Mutating a nanobody against a Fibrobacter TIGR01440 family protein

Target, a TIGR01440 family protein from Fibrobacter: MAGITYEIDDKNVVEQIRNDAMNAAKELVEKAHLTAGQIVVIGCSTSSTLGNDIGSHSVPEVGKAIFEGLSSVFKPLGINIAAQCCEHLNRAIIVEHAAVPNAEIVNVVPQPKAGGSFATACYSAFEHPVAIEHIKADAGLDIGGTLIGMHLKEVAVPVHMQLTHIGKAILIAARTRPKFIGGERAHYDESLKDGYPKF

Starting nanobody: EVQLVESGGGLVQPGRSLTLSCAASGFDAEIFYVGWYRQAPGKQRELVAAIRFERIYYADSVKGRFTISRDNAKNSIYLQMNSLRPEDTALYYCARSSGASLTRYDVWGQGTQVTVSS

A model of the two together, with the target as the first chain:
């Protein structure tokens, strides 16, 4: 009996998670009508994707796989990933500087145990990564219940996804629409009722 | 390297059928509009058909006669051209959109000639 190790099974799980992330990105792009220059906030708990008995799976390896899956869709379309760090870094955002050229940069480098493995993978992979405290993202994916709402533009609108999980982590998706604003005499542009102009 | 390679052009009689193929490499053909432009001699290039995810566009002049499809496993786009007319004679280009745009294209194939003549 040749030793089939859990490393072979672990590699299959990591590949499935990469494919789940890719498919989630495709579905969000289509359903949220994402276009070049837009920003998608991603909150990701890599531990939630693995479940029990994943000690042989590196949490960094899962974070990298999710980034690769998402980026394989977003990057060719010119869509920017904004990685939400864990609460230990007050959910600071890791993003390409070119996506937020006017944002006030703060000084933190995410680590697997302070920022999370997904944000760490993004920081390592981005050409010019920066940390910022706040972003108003156009859409978002929440992988494992990380609570991404603080970084979405108003108004966040749930997206019904066919894909319900990445690995074992619950997947929730959001898009955004312009906020209605006004008072007693307000009038509204019907073309903005449920979306943004296409520039 | 991002590339589009067309094949399947040729000389056919009016009323016959032809299938064009476009092999895409270096990118995922599903997430862009990938489709077909054609240019007849002395005419401007016109968009014939394009597909992105499950959304399909056809020019009015080919609706009902041409069918575009995508094979994700092969990363390839096909144009089935039925009931061909002499007016369909043109150089057919496979093209990939700029992002999500139906009207702006940034990657082009070399073209494959379709000639419909008796």

The site is mostly helical, with the target's charged Lys26 and Glu30 beside its nonpolar Val29, Val73, Pro76 and Leu77. The nanobody initially meets it through Asp28, Glu30, Ile31 and Phe32 of the CDR1 loop and Phe53 of CDR2. Numbering is sequential along each chain and follows no antibody scheme.

Every structure and every verdict on binding here comes from computation, and none is measured. Each mutant is made from and compared with the parent, the best nanobody so far.

Would p.Phe32Ile with p.Glu54Gln be a gain or a loss for predicted binding?

Result: A large predicted loss. The parent's Phe32 rests on target Pro76 and Leu77, while its Glu54 only grazes target Glu30. The mutant cannot be placed reliably. A branched isoleucine may cover that nonpolar patch less well than a flat ring, though the two mutations are not separated.

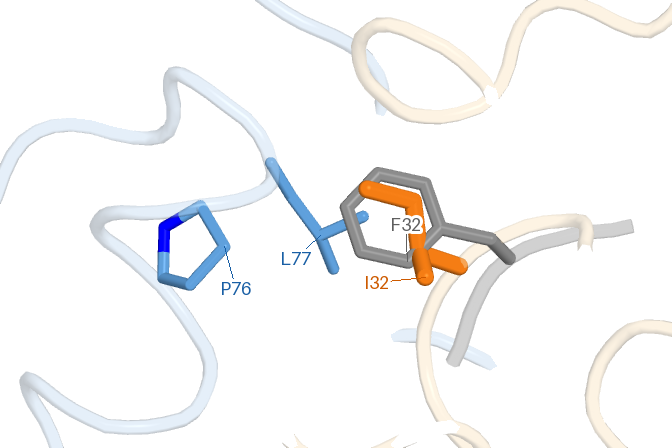
Close-up of p.Phe32Ile with target Pro76 and Leu77, showing the old side chain in gray, the new one in orange and target residues in blue. Throughout, dashed lines are the polar contacts of just the one model drawn; the text goes by what most predictions agree on, which may be fewer bonds.

What is the predicted consequence of p.Phe53His for target engagement?

Result: Probably weaker engagement. Phe53 lies against target Lys26, Val29 and Glu30. The mutant adopts a different pose, in which His53 hydrogen-bonds to target Ser124 and contacts Ser124 and Ala125. The smaller, more polar ring seems less suited to the original surface, where even the charged residues offer nonpolar carbon chains.

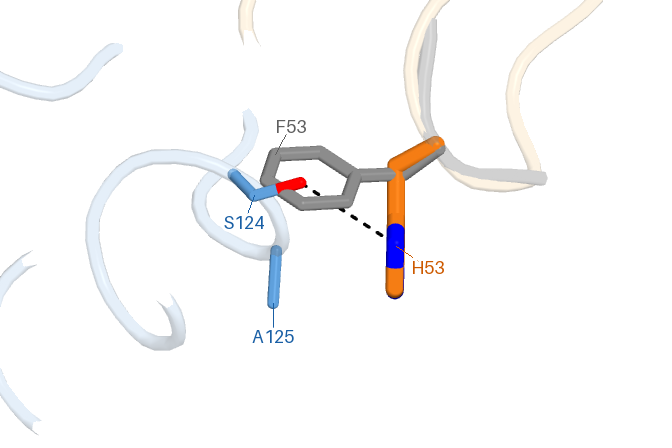
The p.Phe53His mutation beside target Ser124 and Ala125, with the parent laid onto the mutant's pose.

Is p.Glu30Gln with p.Phe53Tyr predicted to be affinity-enhancing, affinity-reducing or affinity-neutral?

Result: Strongly affinity-reducing, by prediction. In the parent, binder Glu30 forms a salt bridge with target Lys26, which Phe53 also contacts. Glutamine removes the charge and tyrosine adds a hydroxyl to the ring. Either could be costly, but no trustworthy pose emerges to show which.

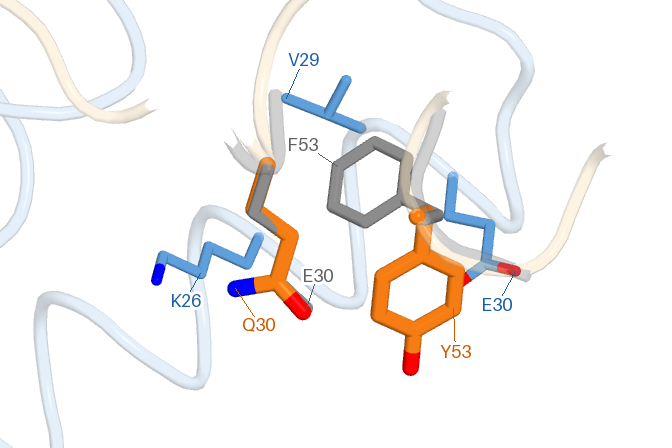
The p.Glu30Gln and p.Phe53Tyr mutations on the parent's pose, with target Lys26, Val29 and Glu30.

Does the mutant carrying p.Ile31Tyr and p.Phe53Ala enhance predicted binding?

Result: No, predicted binding falls sharply. The parent's Ile31 sits among target Lys26, Val73, Pro76 and Leu77, and its Phe53 covers the surface around target Val29. The mutant's placement is uncertain. Tyrosine may crowd the first spot while alanine leaves the second bare.

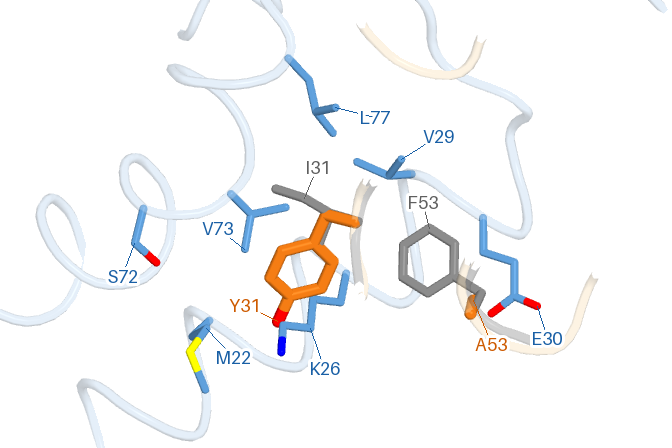
The p.Ile31Tyr and p.Phe53Ala mutations on the parent's pose, with target Met22, Lys26, Val29, Glu30, Ser72, Val73 and Leu77.

Could p.Glu30Asp with p.Phe32Arg boost predicted affinity?

Result: No, it is expected to reduce binding greatly. No convincing complex is modelled. Aspartate keeps the charge of binder Glu30 but has less reach toward target Lys26, and arginine brings a charge to where Phe32 meets nonpolar target Pro76 and Leu77. Both are plausible causes.

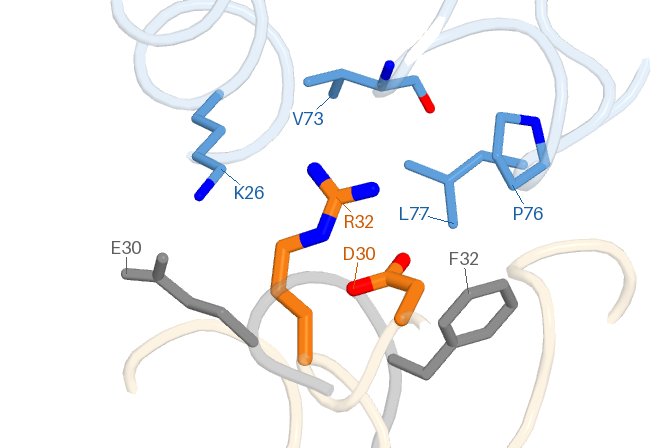
The p.Glu30Asp and p.Phe32Arg mutations on the parent's pose, with target Lys26, Val73, Pro76 and Leu77.

Would p.Asp28Tyr with p.Ser101Asp be a gain or a loss for predicted binding?

Result: A predicted gain, and both mutations pass into the parent. Asp28 forms a salt bridge with target Lys26, whereas Tyr28 spreads across target Met22, Lys26, Ser72 and Val73. Broader packing appears to outweigh losing both that bridge and the contact between binder Ile31 and target Pro76. Position 101, in CDR3, makes no lasting contact before or after, although it could still contribute.

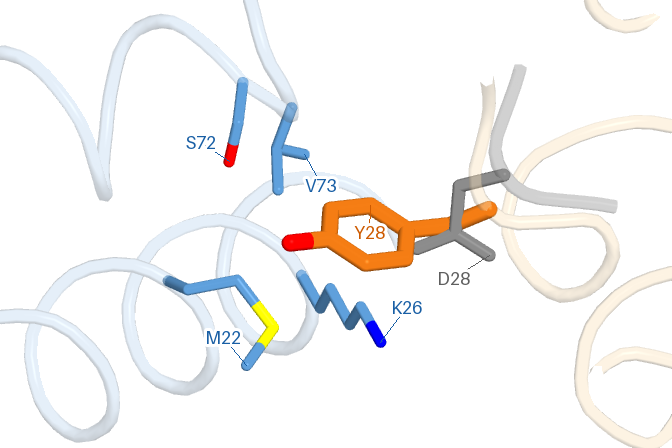
The p.Asp28Tyr mutation with target Met22, Lys26, Ser72 and Val73.

What is the predicted consequence of p.Ile31Phe with p.Arg55Leu for target engagement?

Result: Much weaker predicted engagement. The parent's Ile31 fits against target Lys26, Val73 and Leu77, and Arg55 in CDR2 hydrogen-bonds to target His33. The mutant has no dependable pose. A leucine side chain cannot make that bond, and phenylalanine, like tyrosine earlier, may be too bulky at position 31.

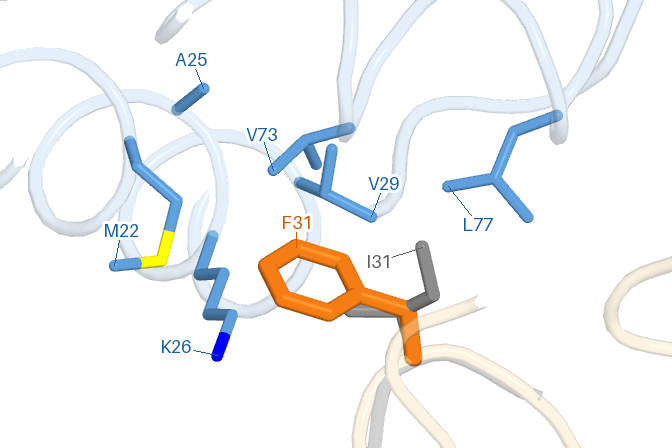
The p.Ile31Phe mutation on the parent's pose, with target Met22, Ala25, Lys26, Val29, Val73 and Leu77.

Is p.Phe32Lys with p.Phe53His predicted to enhance affinity, reduce it or leave it alone?

Result: It is predicted to reduce affinity severely. The mutant gives up the phenyl ring on target Pro76 and Leu77 as well as the one on target Lys26, Val29 and Glu30, and its position is unresolved. Histidine at 53 is unfavorable alone in the starting nanobody, and a charged lysine facing a nonpolar patch may add to the cost.

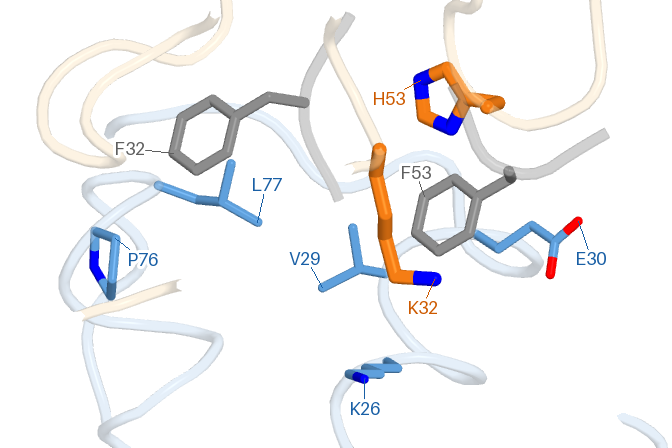
The p.Phe32Lys and p.Phe53His mutations on the parent's pose, with target Lys26, Val29, Glu30, Pro76 and Leu77.

Does the mutant carrying p.Glu54Lys and p.Arg55Asn enhance predicted binding?

Result: Yes, predicted binding improves, and both mutations are kept. Lys54 only brushes target Glu30, just as the parent's Glu54 does. Asn55 lacks arginine's hydrogen bond to target His33 and finds no stable partner. These contacts do not explain the gain. A positive charge replacing a negative one near target Glu30 might help at a distance, but neither mutation is tested alone.

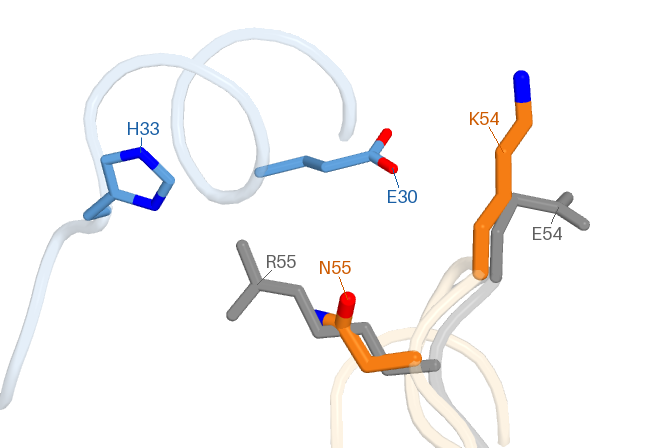
The p.Glu54Lys and p.Arg55Asn mutations with target Glu30 and His33.

Could p.Tyr28Pro with p.Asp101Tyr boost predicted affinity?

Result: No, a large drop is predicted. Where Tyr28 covers target Met22, Lys26, Ser72 and Val73, Pro28 merely skims Lys26 and Ser72. Asp101 lightly touches target Lys198 in this parent, and Tyr101 has no persistent contact. Lost packing at position 28 is a likely cause, and proline may also constrain the CDR1 backbone.

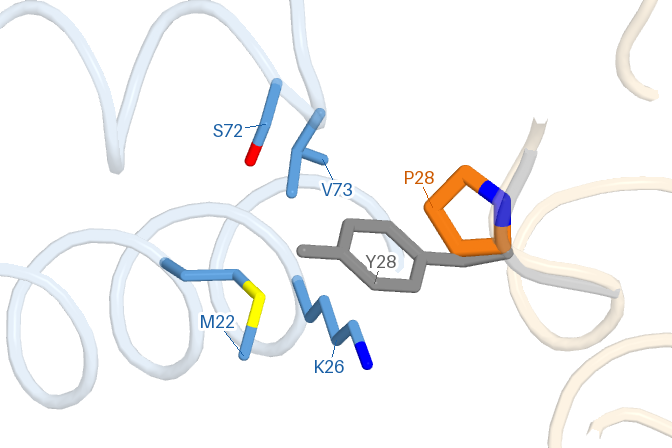
The p.Tyr28Pro mutation with target Met22, Lys26, Ser72 and Val73.

Would p.Tyr28Ala be a gain or a loss for predicted binding?

Result: A predicted loss. Ala28 keeps only a glancing contact with target Lys26 and no longer reaches target Met22, Ser72 or Val73. Because nothing else is mutated, this is direct support for the tyrosine side chain contributing to the modelled interface.

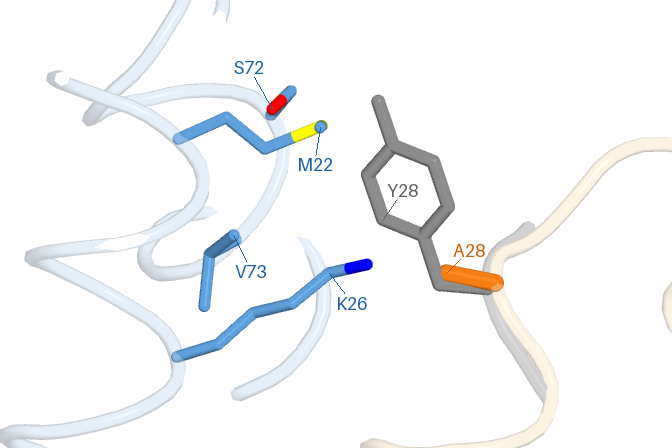
The p.Tyr28Ala mutation with target Met22, Lys26, Ser72 and Val73.

What is the predicted consequence of p.Phe32Ile with p.Ala100Ser for target engagement?

Result: Weaker engagement is expected. Ile32 keeps phenylalanine's contact with target Leu77 but loses Pro76. In CDR3, Ser100 just reaches target Thr35, whereas Ala100 has no regular partner. Reduced coverage at position 32 would fit both mutants carrying this isoleucine, although each includes another mutation.

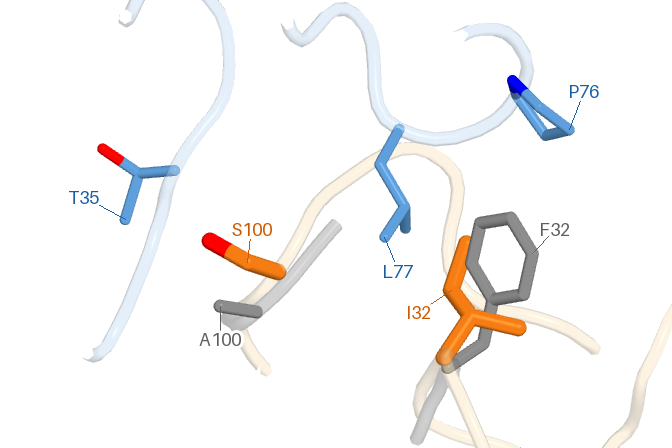
The p.Phe32Ile and p.Ala100Ser mutations with target Thr35, Pro76 and Leu77.

Is p.Glu30Tyr with p.Phe53His predicted to be affinity-enhancing, affinity-reducing or affinity-neutral?

Result: Strongly affinity-reducing in the prediction, with no reliable placement. Tyrosine cannot reproduce the salt bridge from binder Glu30 to target Lys26, and histidine again replaces the ring lying on target Lys26, Val29 and Glu30. Disturbing two partners of the same lysine may compound the harm.

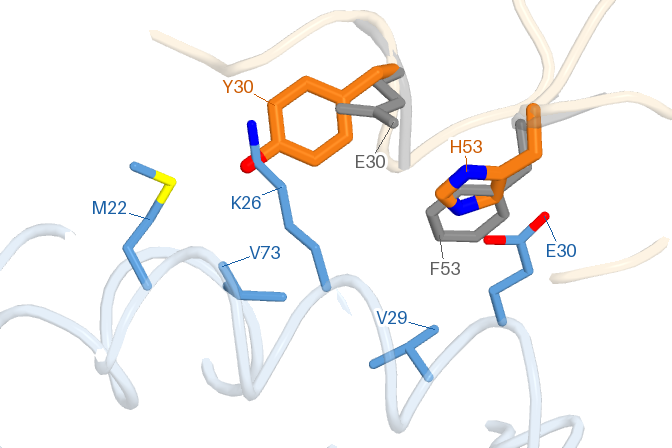
The p.Glu30Tyr and p.Phe53His mutations on the parent's pose, with target Met22, Lys26, Val29, Glu30 and Val73.

Does the mutant carrying p.Tyr28Asp and p.Asp101Tyr enhance predicted binding?

Result: No, predicted binding is far weaker. Asp28 regains the original salt bridge to target Lys26 at the expense of tyrosine's broad packing. Position 101 trades a faint contact with target Lys198 for faint ones with target Ala36 and Phe199. The bridge seems a poor substitute for the ring, though Tyr101 may share the blame.

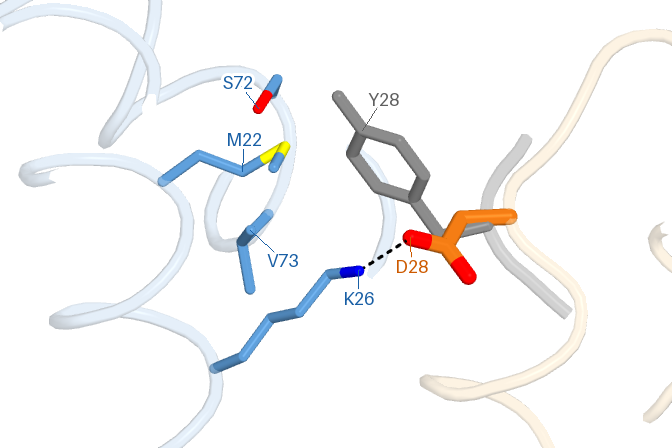
The p.Tyr28Asp mutation with target Met22, Lys26, Ser72 and Val73.

Could p.Tyr28Met boost predicted affinity?

Result: No, it is expected to reduce binding greatly. Met28 still lies against target Met22 and Lys26, but it loses Ser72 and Val73, and the pose shifts. Hydrophobicity alone is apparently not enough here. The contacts do not explain why methionine costs more than alanine, which touches less of the target.

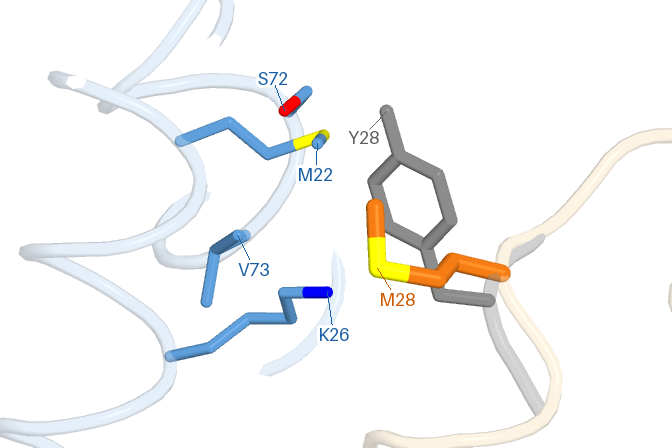
The p.Tyr28Met mutation with target Met22, Lys26, Ser72 and Val73.

Would p.Gly99Pro be a gain or a loss for predicted binding?

Result: A predicted gain, and the mutation is kept. Gly99 in CDR3 has no sustained contact, whereas Pro99 settles against target Leu77, which binder Ile31 and Phe32 also meet. The added nonpolar contact probably helps, and exchanging flexible glycine for rigid proline may steady the loop.

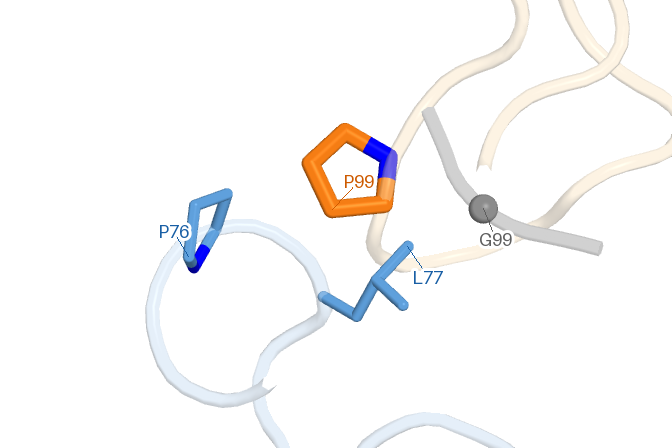
The p.Gly99Pro mutation with target Pro76 and Leu77.

The best design overall carries p.Asp28Tyr, p.Glu54Lys, p.Arg55Asn, p.Gly99Pro and p.Ser101Asp. It is predicted to bind far better than the starting nanobody, and its interface is modelled with confidence.

Final nanobody: EVQLVESGGGLVQPGRSLTLSCAASGFYAEIFYVGWYRQAPGKQRELVAAIRFKNIYYADSVKGRFTISRDNAKNSIYLQMNSLRPEDTALYYCARSSPADLTRYDVWGQGTQVTVSS

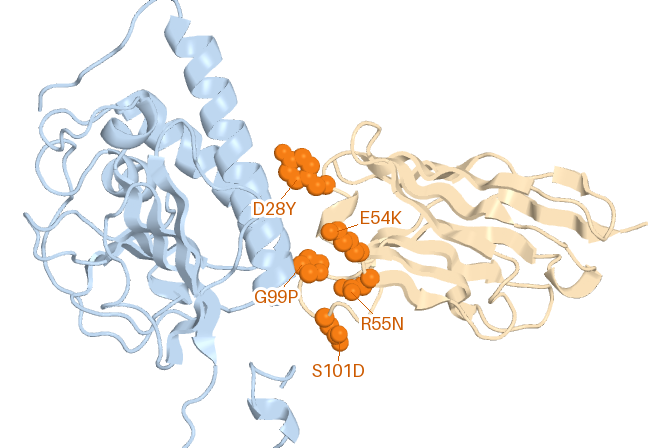
The whole final complex, with the target in pale blue, the nanobody in pale orange and the side chains that differ from the start as orange spheres.

Against this target, the predictions favor a largely nonpolar interface led by CDR1. They prefer tyrosine at binder position 28, spanning target Met22, Lys26, Ser72 and Val73, and glutamate at 30, paired with target Lys26. Isoleucine suits position 31, against target Lys26, Val73 and Leu77. Phenylalanine suits both 32, over target Pro76 and Leu77, and 53, over target Lys26, Val29 and Glu30. Proline at 99 adds packing on target Leu77.

Single mutations support the choices at 28, 53 and 99, while those at 30, 31 and 32 rest on paired mutations. Binder Lys54, Asn55 and Asp101 accompany predicted gains but make little contact, so their individual value is unknown.

The predictions argue against replacing Tyr28 with a small, flexible or acidic residue, and against histidine at 53. With less certainty, they also disfavor tyrosine or alanine at 53, a shorter or uncharged residue at 30, aromatic bulk at 31, and isoleucine or a positive charge at 32.